# Designing a minibinder for a Bacteroidales DUF4157 protein

How can a small protein grip a surface that mixes oily side chains, aromatic rings, charges and a strand's polar backbone? That is the problem posed by this DUF4157 domain-containing protein from Bacteroidales.

Target sequence: MIIKSRLIPDGICLNLFGTYWTRDKSWITDKVINHEKIHTAQQRELLFLPFYLLYLVEWCVKRCFYPSWTEAYYNISFEREAYRYGHDFQYLKRRKHYAWLRYLSDSKA

The binder has 80 residues, forming three helices and a short strand.

Starting sequence: SPRDAREAFAEAFQEVVMKPLMDRMEEEAAEAARNPGDPDSPAAEHARLKAEQGGGLLVNPGFLMAYTLEVLLDRARRQQ

Predicted starting complex, target first:
Amino acid sequence: MIIKSRLIPDGICLNLFGTYWTRDKSWITDKVINHEKIHTAQQRELLFLPFYLLYLVEWCVKRCFYPSWTEAYYNISFEREAYRYGHDFQYLKRRKHYAWLRYLSDSKA
Amino acid sequence: SPRDAREAFAEAFQEVVMKPLMDRMEEEAAEAARNPGDPDSPAAEHARLKAEQGGGLLVNPGFLMAYTLEVLLDRARRQQ
Repeated sequence: MIIKSRLIPDGICLNLFGTYWTRDKSWITDKVINHEKIHTAQQRELLFLPFYLLYLVEWCVKRCFYPSWTEAYYNISFEREAYRYGHDFQYLKRRKHYAWLRYLSDSKA
Repeated sequence: SPRDAREAFAEAFQEVVMKPLMDRMEEEAAEAARNPGDPDSPAAEHARLKAEQGGGLLVNPGFLMAYTLEVLLDRARRQQ
């Protein structure tokens, strides 16, 4: 479900408990939605709040191995899964619980 | 009024937190474009997604907490 809100900055889509908040819906394409659905699956299986804490913890850990926050971001397991399969509209039909675990290390995913 | 206060907060948050975030993402994407790496990497996929839709950043509360920490740490380092 996508909610328009002027409280959200331009160019941002906030996934809050599986609800997507944005100022403008025009850039929210099917690929963007699919990417965020993968994040919603991650949030749901981790009971939402623990997911957010785990996300922060992994970011802090990855920041120890990567010189910039951007490199840390792209190497977070949750983001690696979502970017890997965001273009695959059939992925969620076959996704196994906790699929993000395969992306915790830099080894082959 | 409560509505005016909400709009003022949203504007401040955008200028203080989100705009620097967007600017840094654009700088990192531009540098990645000058030094192309693995085309299957998350950075390459995000760049393709942004090119198709004209921009955008996908965030969640965990991301926001982590980025806020980065902003605060960066300010502390600059004051040293």

All structures and outcomes here come from comparing computed models, not from measurement. Each round swaps binder residues in the reference, the best design so far.

## Round 1: Ala66→Met

Problem: Ala66, in helix 3, rests on target Trp59. Does Ala66→Met give the target a stronger partner?

Solution: No, a predicted equivalent, so the reference stays. Methionine additionally reaches target Trp69 and Tyr73, but binder Glu70 loses its hydrogen bond to target Trp59, perhaps cancelling the gain.

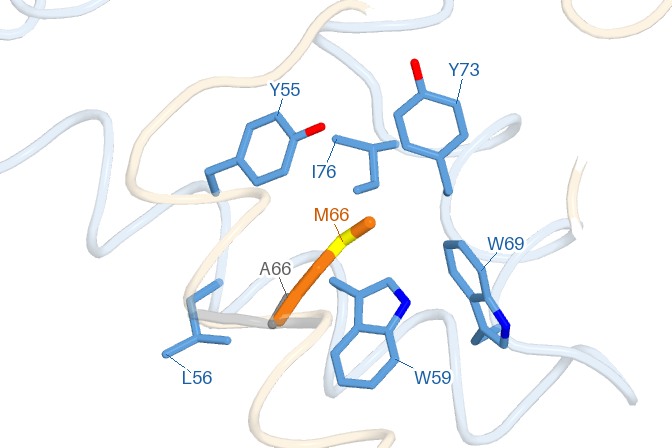
Ala66→Met near target Trp59, Trp69 and Tyr73, with the old side chain grey, the new orange and target residues blue. The close-ups each come from a single predicted structure, whose polar contacts are dashed; the description keeps to bonds found in a majority of the models.

## Round 2: Val59→Phe

Problem: Strand residue Val59 forms backbone hydrogen bonds with target Cys13 and Asn15 and touches Leu14. Does Val59→Phe favour or disfavour binding?

Solution: It disfavours predicted binding and is dropped. No reliable pose emerges; the bulky ring may disturb strand pairing.

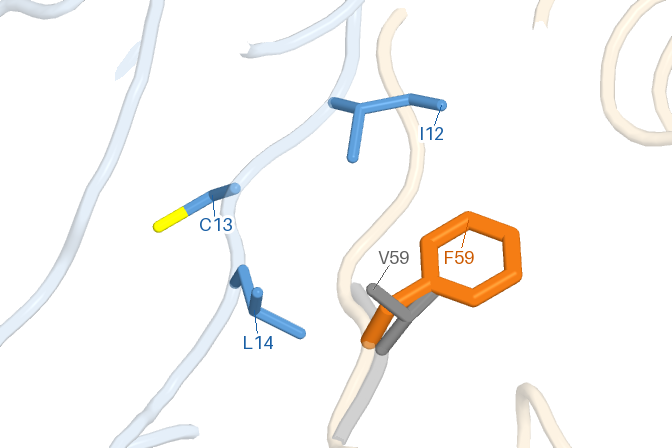
Val59→Phe beside target Ile12, Cys13 and Leu14.

## Round 3: Asn60→Leu

Problem: Loop residue Asn60 touches target Tyr52. Is binding increased, decreased or unchanged by Asn60→Leu?

Solution: Decreased, the model predicts, so asparagine stays. The binder's placement becomes uncertain; this loop may need a small polar side chain.

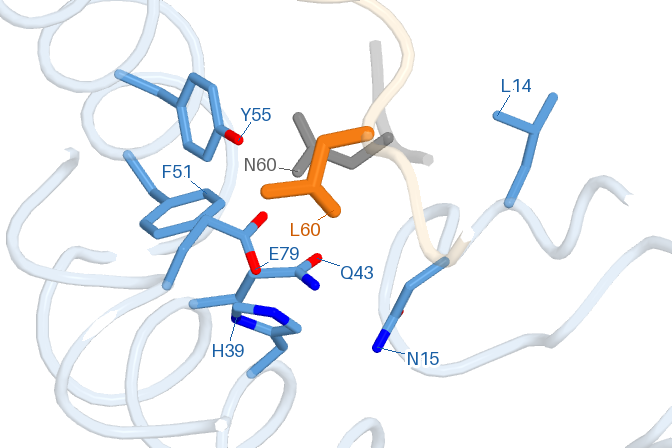
Asn60→Leu near target Asn15, His39 and Tyr55.

## Round 4: Ala10→Ser and Met22→Phe

Problem: In helix 1, Ala10 contacts target Leu7, while Met22 grazes target Gly11 and Ile12. Would ordering Ala10→Ser with Met22→Phe give you a better binder?

Solution: Yes, a better predicted binder, and both swaps carry forward. Ser10 only brushes target Leu7, while Phe22 settles against target Pro9 and Ile12. The ring's nonpolar packing plausibly helps, but neither swap is tested alone.

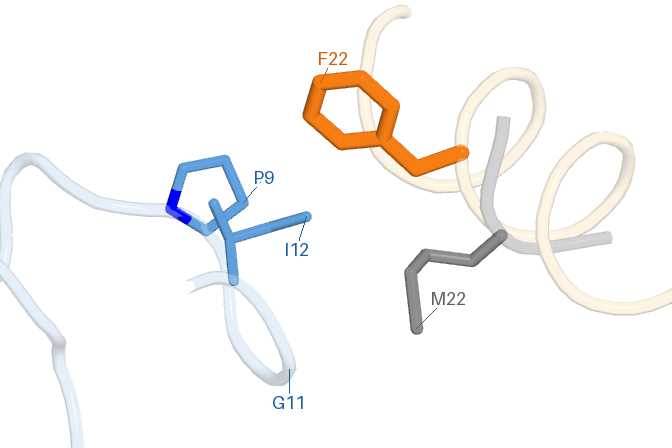
Met22→Phe beside target Pro9, Gly11 and Ile12.

## Round 5: Pro61→Asp

Problem: Pro61 opens helix 3 against target Leu16 and Tyr52. Is binding preserved, improved or reduced following Pro61→Asp?

Solution: Greatly reduced in the prediction, so proline stays. No dependable complex forms, possibly because burying a charge against these side chains is costly.

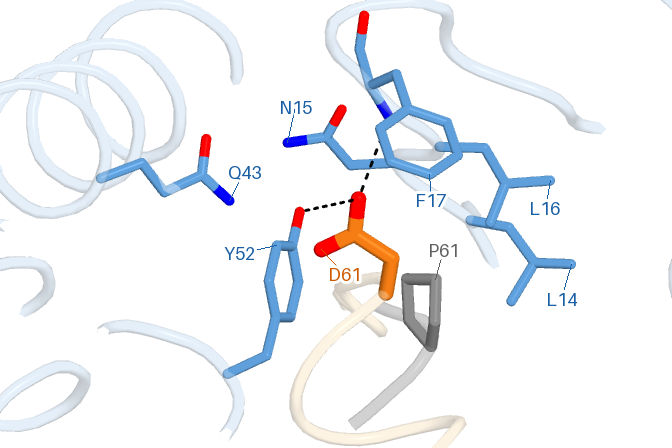
Pro61→Asp near target Leu16, Phe17 and Tyr52.

## Round 6: Leu58→Pro

Problem: Strand residue Leu58 lies against target Trp27 and His35. Does Leu58→Pro make a stronger partner than the reference?

Solution: No, a weaker one is predicted and set aside. Proline touches target Glu36 instead, and losing the ring contacts may be costly in this pose.

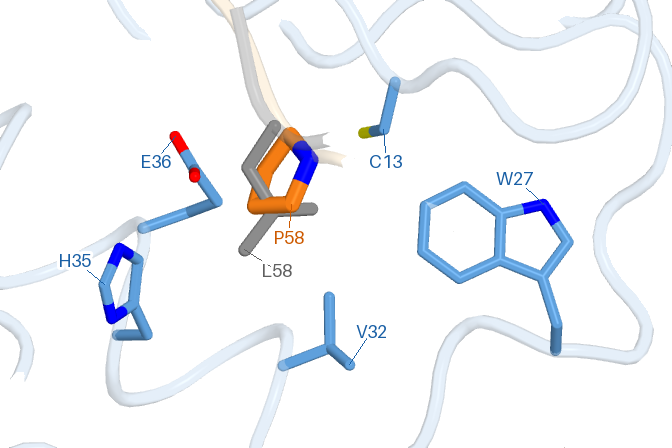
Leu58→Pro near target Trp27, His35 and Glu36.

## Round 7: Ala51→Arg

Problem: Ala51, in helix 2, has no consistent target contact. Does Ala51→Arg favour or disfavour binding?

Solution: It favours predicted binding and joins the reference. Arginine finds no lasting partner either, but the binder repositions: its Phe9, Glu11 and Phe13 now meet target Phe17, Trp21 and Leu16, respectively, while some earlier contacts vanish. The contacts do not explain why arginine prompts this shift.

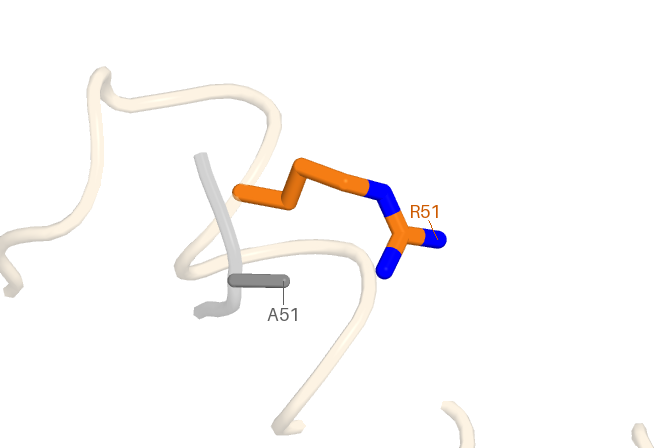
Ala51→Arg, with the old binder overlaid on the new pose and no target residue close enough to draw.

## Round 8: Gln53→Arg

Problem: Gln53, in helix 2, now hydrogen-bonds to target Tyr74 and leans on Tyr83. How would you classify binding after Gln53→Arg: increased, decreased or unchanged?

Solution: Decreased in the model, so glutamine stays. Arginine scarcely reaches either tyrosine, suggesting that the shorter, neutral amide fits them better.

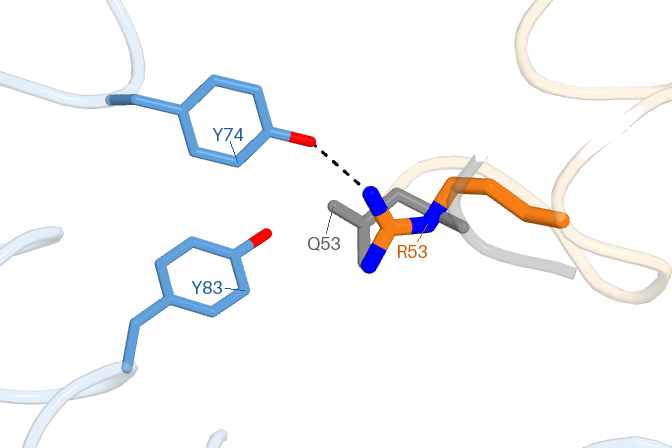
Gln53→Arg beside target Tyr74 and Tyr83.

## Round 9: Glu7→Gln and Phe9→Tyr

Problem: In helix 1, Glu7 grazes target Met1, and Phe9 rests on target Phe17. Would ordering Glu7→Gln with Phe9→Tyr give a better binder?

Solution: No, a worse one is expected, and both are dropped. Gln7 merely brushes target Ile3 and Trp21, Tyr9 loosens from target Phe17, and binder Gln53 loses its tyrosine contacts. Neither swap can be blamed alone.

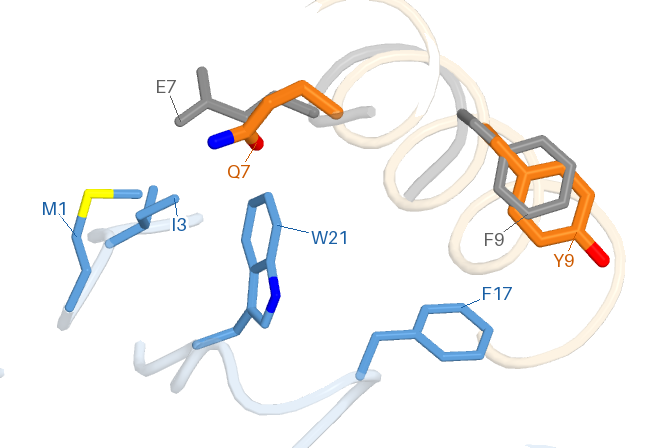
Glu7→Gln and Phe9→Tyr near target Met1, Ile3, Phe17 and Trp21.

## Round 10: Leu58→Pro

Problem: Leu58 currently touches target Cys13, Trp27, Val32, His35 and Glu36. Is binding preserved, improved or reduced following Leu58→Pro on this reference?

Solution: Improved, by prediction, and the swap is kept. Proline now holds target Trp27 as well as Glu36, and binder Glu26 gains a salt bridge to target Arg23. The pose adopted in round 7 may accommodate the rigid ring better: a swap's effect depends on its surroundings.

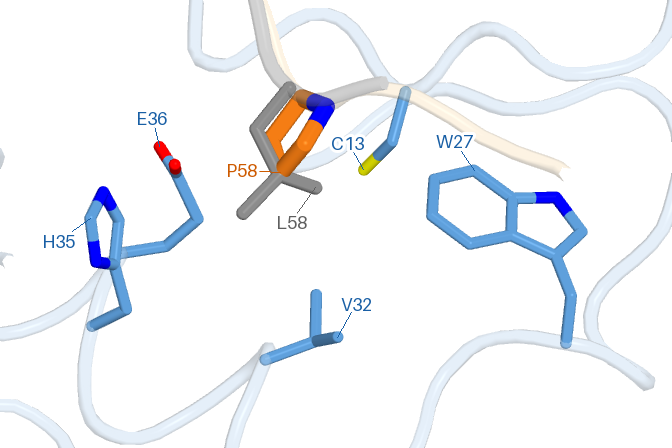
Leu58→Pro among target Cys13, Trp27, Val32, His35 and Glu36.

## Round 11: Gly56→Asn

Problem: Gly56, in the loop before the strand, skims target Gly11 and Trp27. Does Gly56→Asn give the target a stronger partner?

Solution: No, a far weaker one in the model, so glycine stays. Asparagine presses against both residues, but helix 1 loses contacts. The loop may need backbone angles that glycine adopts most easily.

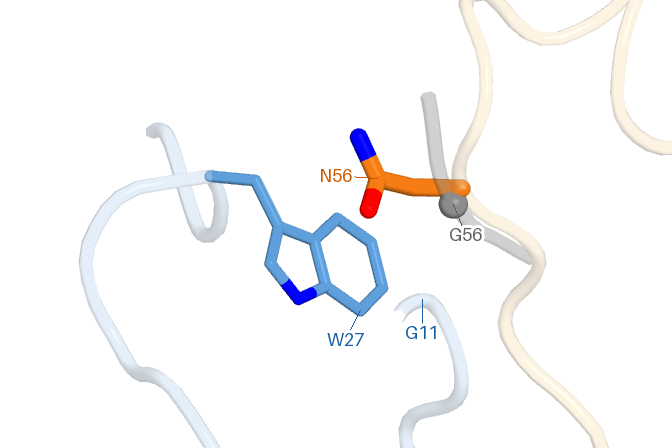
Gly56→Asn beside target Gly11 and Trp27.

## Round 12: Leu69→Lys

Problem: Leu69, in helix 3, lightly touches target Cys60. Does Leu69→Lys favour or disfavour binding?

Solution: It strongly disfavours predicted binding and is discarded. The pose becomes unreliable, which so faint a contact cannot explain; leucine may support the binder's own fold.

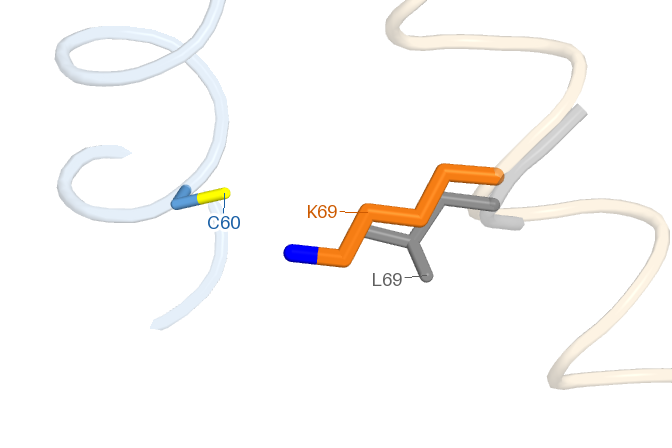
Leu69→Lys beside target Cys60.

## Round 13: Glu70→Pro

Problem: Glu70, in helix 3, hydrogen-bonds to target Trp59, forms a salt bridge with Arg63 and touches Trp69. Is binding increased, decreased or unchanged by Glu70→Pro?

Solution: Predicted binding is sharply decreased, so glutamate stays. No trustworthy pose remains. Proline cannot pair with a charge and, lacking a backbone amide hydrogen, probably disrupts the helix.

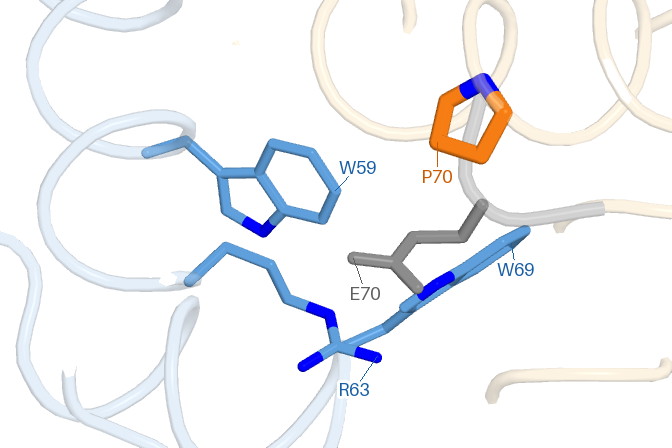
Glu70→Pro near target Trp59, Arg63 and Trp69.

## Round 14: Gln14→Asp

Problem: Gln14, in helix 1, lies against target Leu14, Leu16 and Trp21. Would ordering Gln14→Asp give you a better binder?

Solution: No, a far worse predicted binder, which is dropped. Aspartate sits by target Pro9 instead, probably because its charge suits the original hydrophobic patch poorly.

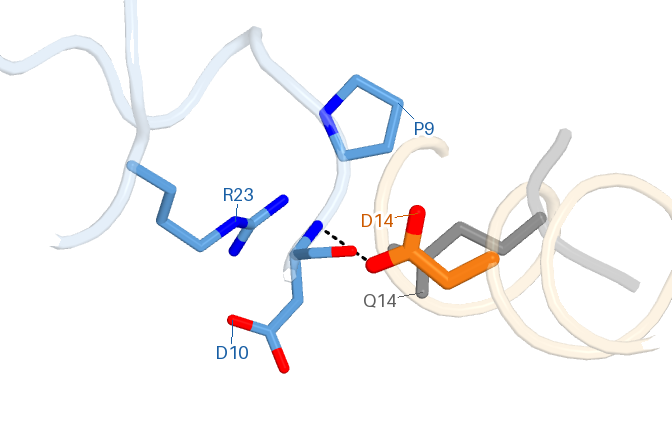
Gln14→Asp near target Pro9, Asp10 and Arg23, with the old binder overlaid on the new pose.

## Round 15: Gln53→Tyr

Problem: Binder Gln53 now hydrogen-bonds to both target Tyr74 and Tyr83. Is binding preserved, improved or reduced following Gln53→Tyr?

Solution: Much reduced, as computed, so glutamine stays. The ring contacts target Val32, His35 and Tyr83 but makes neither hydrogen bond. As with arginine, a larger side chain seems unable to replace the amide.

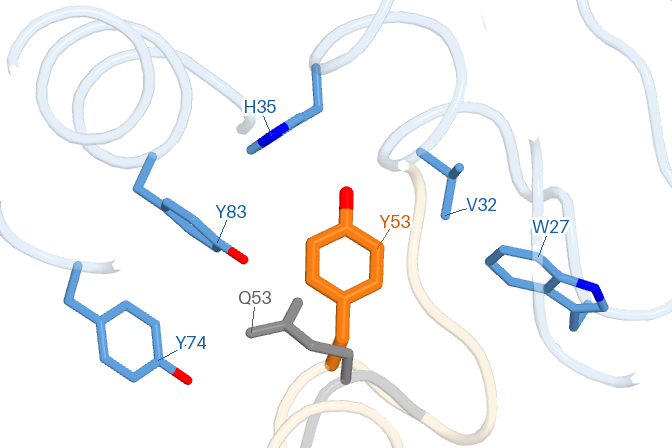
Gln53→Tyr among target Val32, His35, Tyr74 and Tyr83.

## Round 16: Gln14→Ile

Problem: Binder Gln14 still rests on target Leu14, Leu16 and Trp21. Does Gln14→Ile make a stronger partner than the reference?

Solution: Yes, a stronger predicted partner, which becomes the reference. Isoleucine keeps those contacts and adds target Leu7 and Ile8. Its branched hydrocarbon likely suits this oily patch better than an amide or carboxylate.

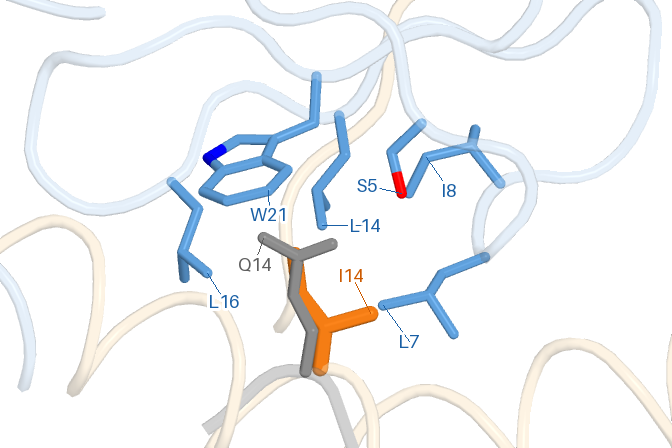
Gln14→Ile among target Leu7, Ile8, Leu14, Leu16 and Trp21.

## Round 17: Glu26→Lys

Problem: Glu26, in helix 1, touches target Pro9 and no longer pairs with Arg23. Does Glu26→Lys favour or disfavour binding?

Solution: It does neither in the prediction, so the reference stands. Lysine also touches target Pro9, suggesting that this contact is indifferent to charge.

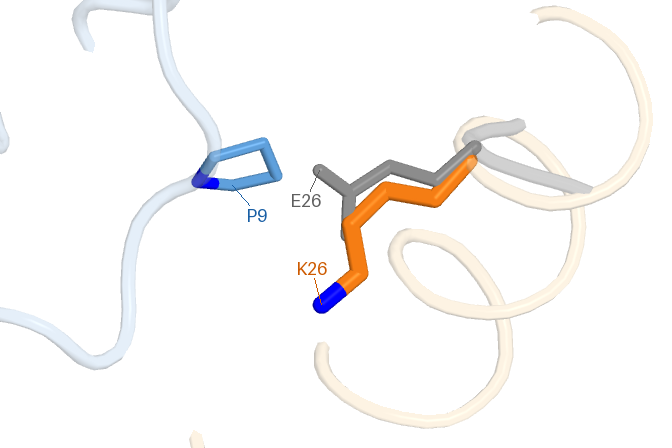
Glu26→Lys beside target Pro9.

## What this target wants

The best design comes from round 16 and is predicted to bind far better than the start. It carries Ala10→Ser, Gln14→Ile, Met22→Phe, Ala51→Arg and Leu58→Pro.

Final sequence: SPRDAREAFSEAFIEVVMKPLFDRMEEEAAEAARNPGDPDSPAAEHARLKREQGGGLPVNPGFLMAYTLEVLLDRARRQQ

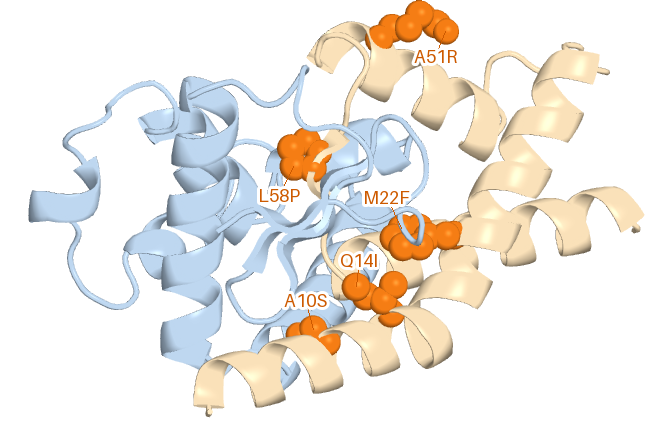
The final complex, with the target pale blue, the binder pale orange and side chains that differ from the start as orange spheres.

The predictions favour a hydrophobic face on helix 1: Phe9 and Phe13 against target Phe17, Ile14 in the patch around target Leu14 and Trp21, and Phe22 on target Pro9 and Ile12. Binder Leu57 and Val59 pair with the target's backbone, while Gly56, Asn60 and Pro61 apparently support that segment. Arg51 is favoured for unclear reasons, and Pro58 only after the binder repositions.

Elsewhere, the models favour Gln53's amide bonding to target Tyr74 and Tyr83, and place binder Phe63 among the target's aromatic rings and Glu70 against target Arg63. They advise against aspartate at binder positions 14 and 61, lysine at 69, extra bulk at 53, 56 and 59, and proline at 70.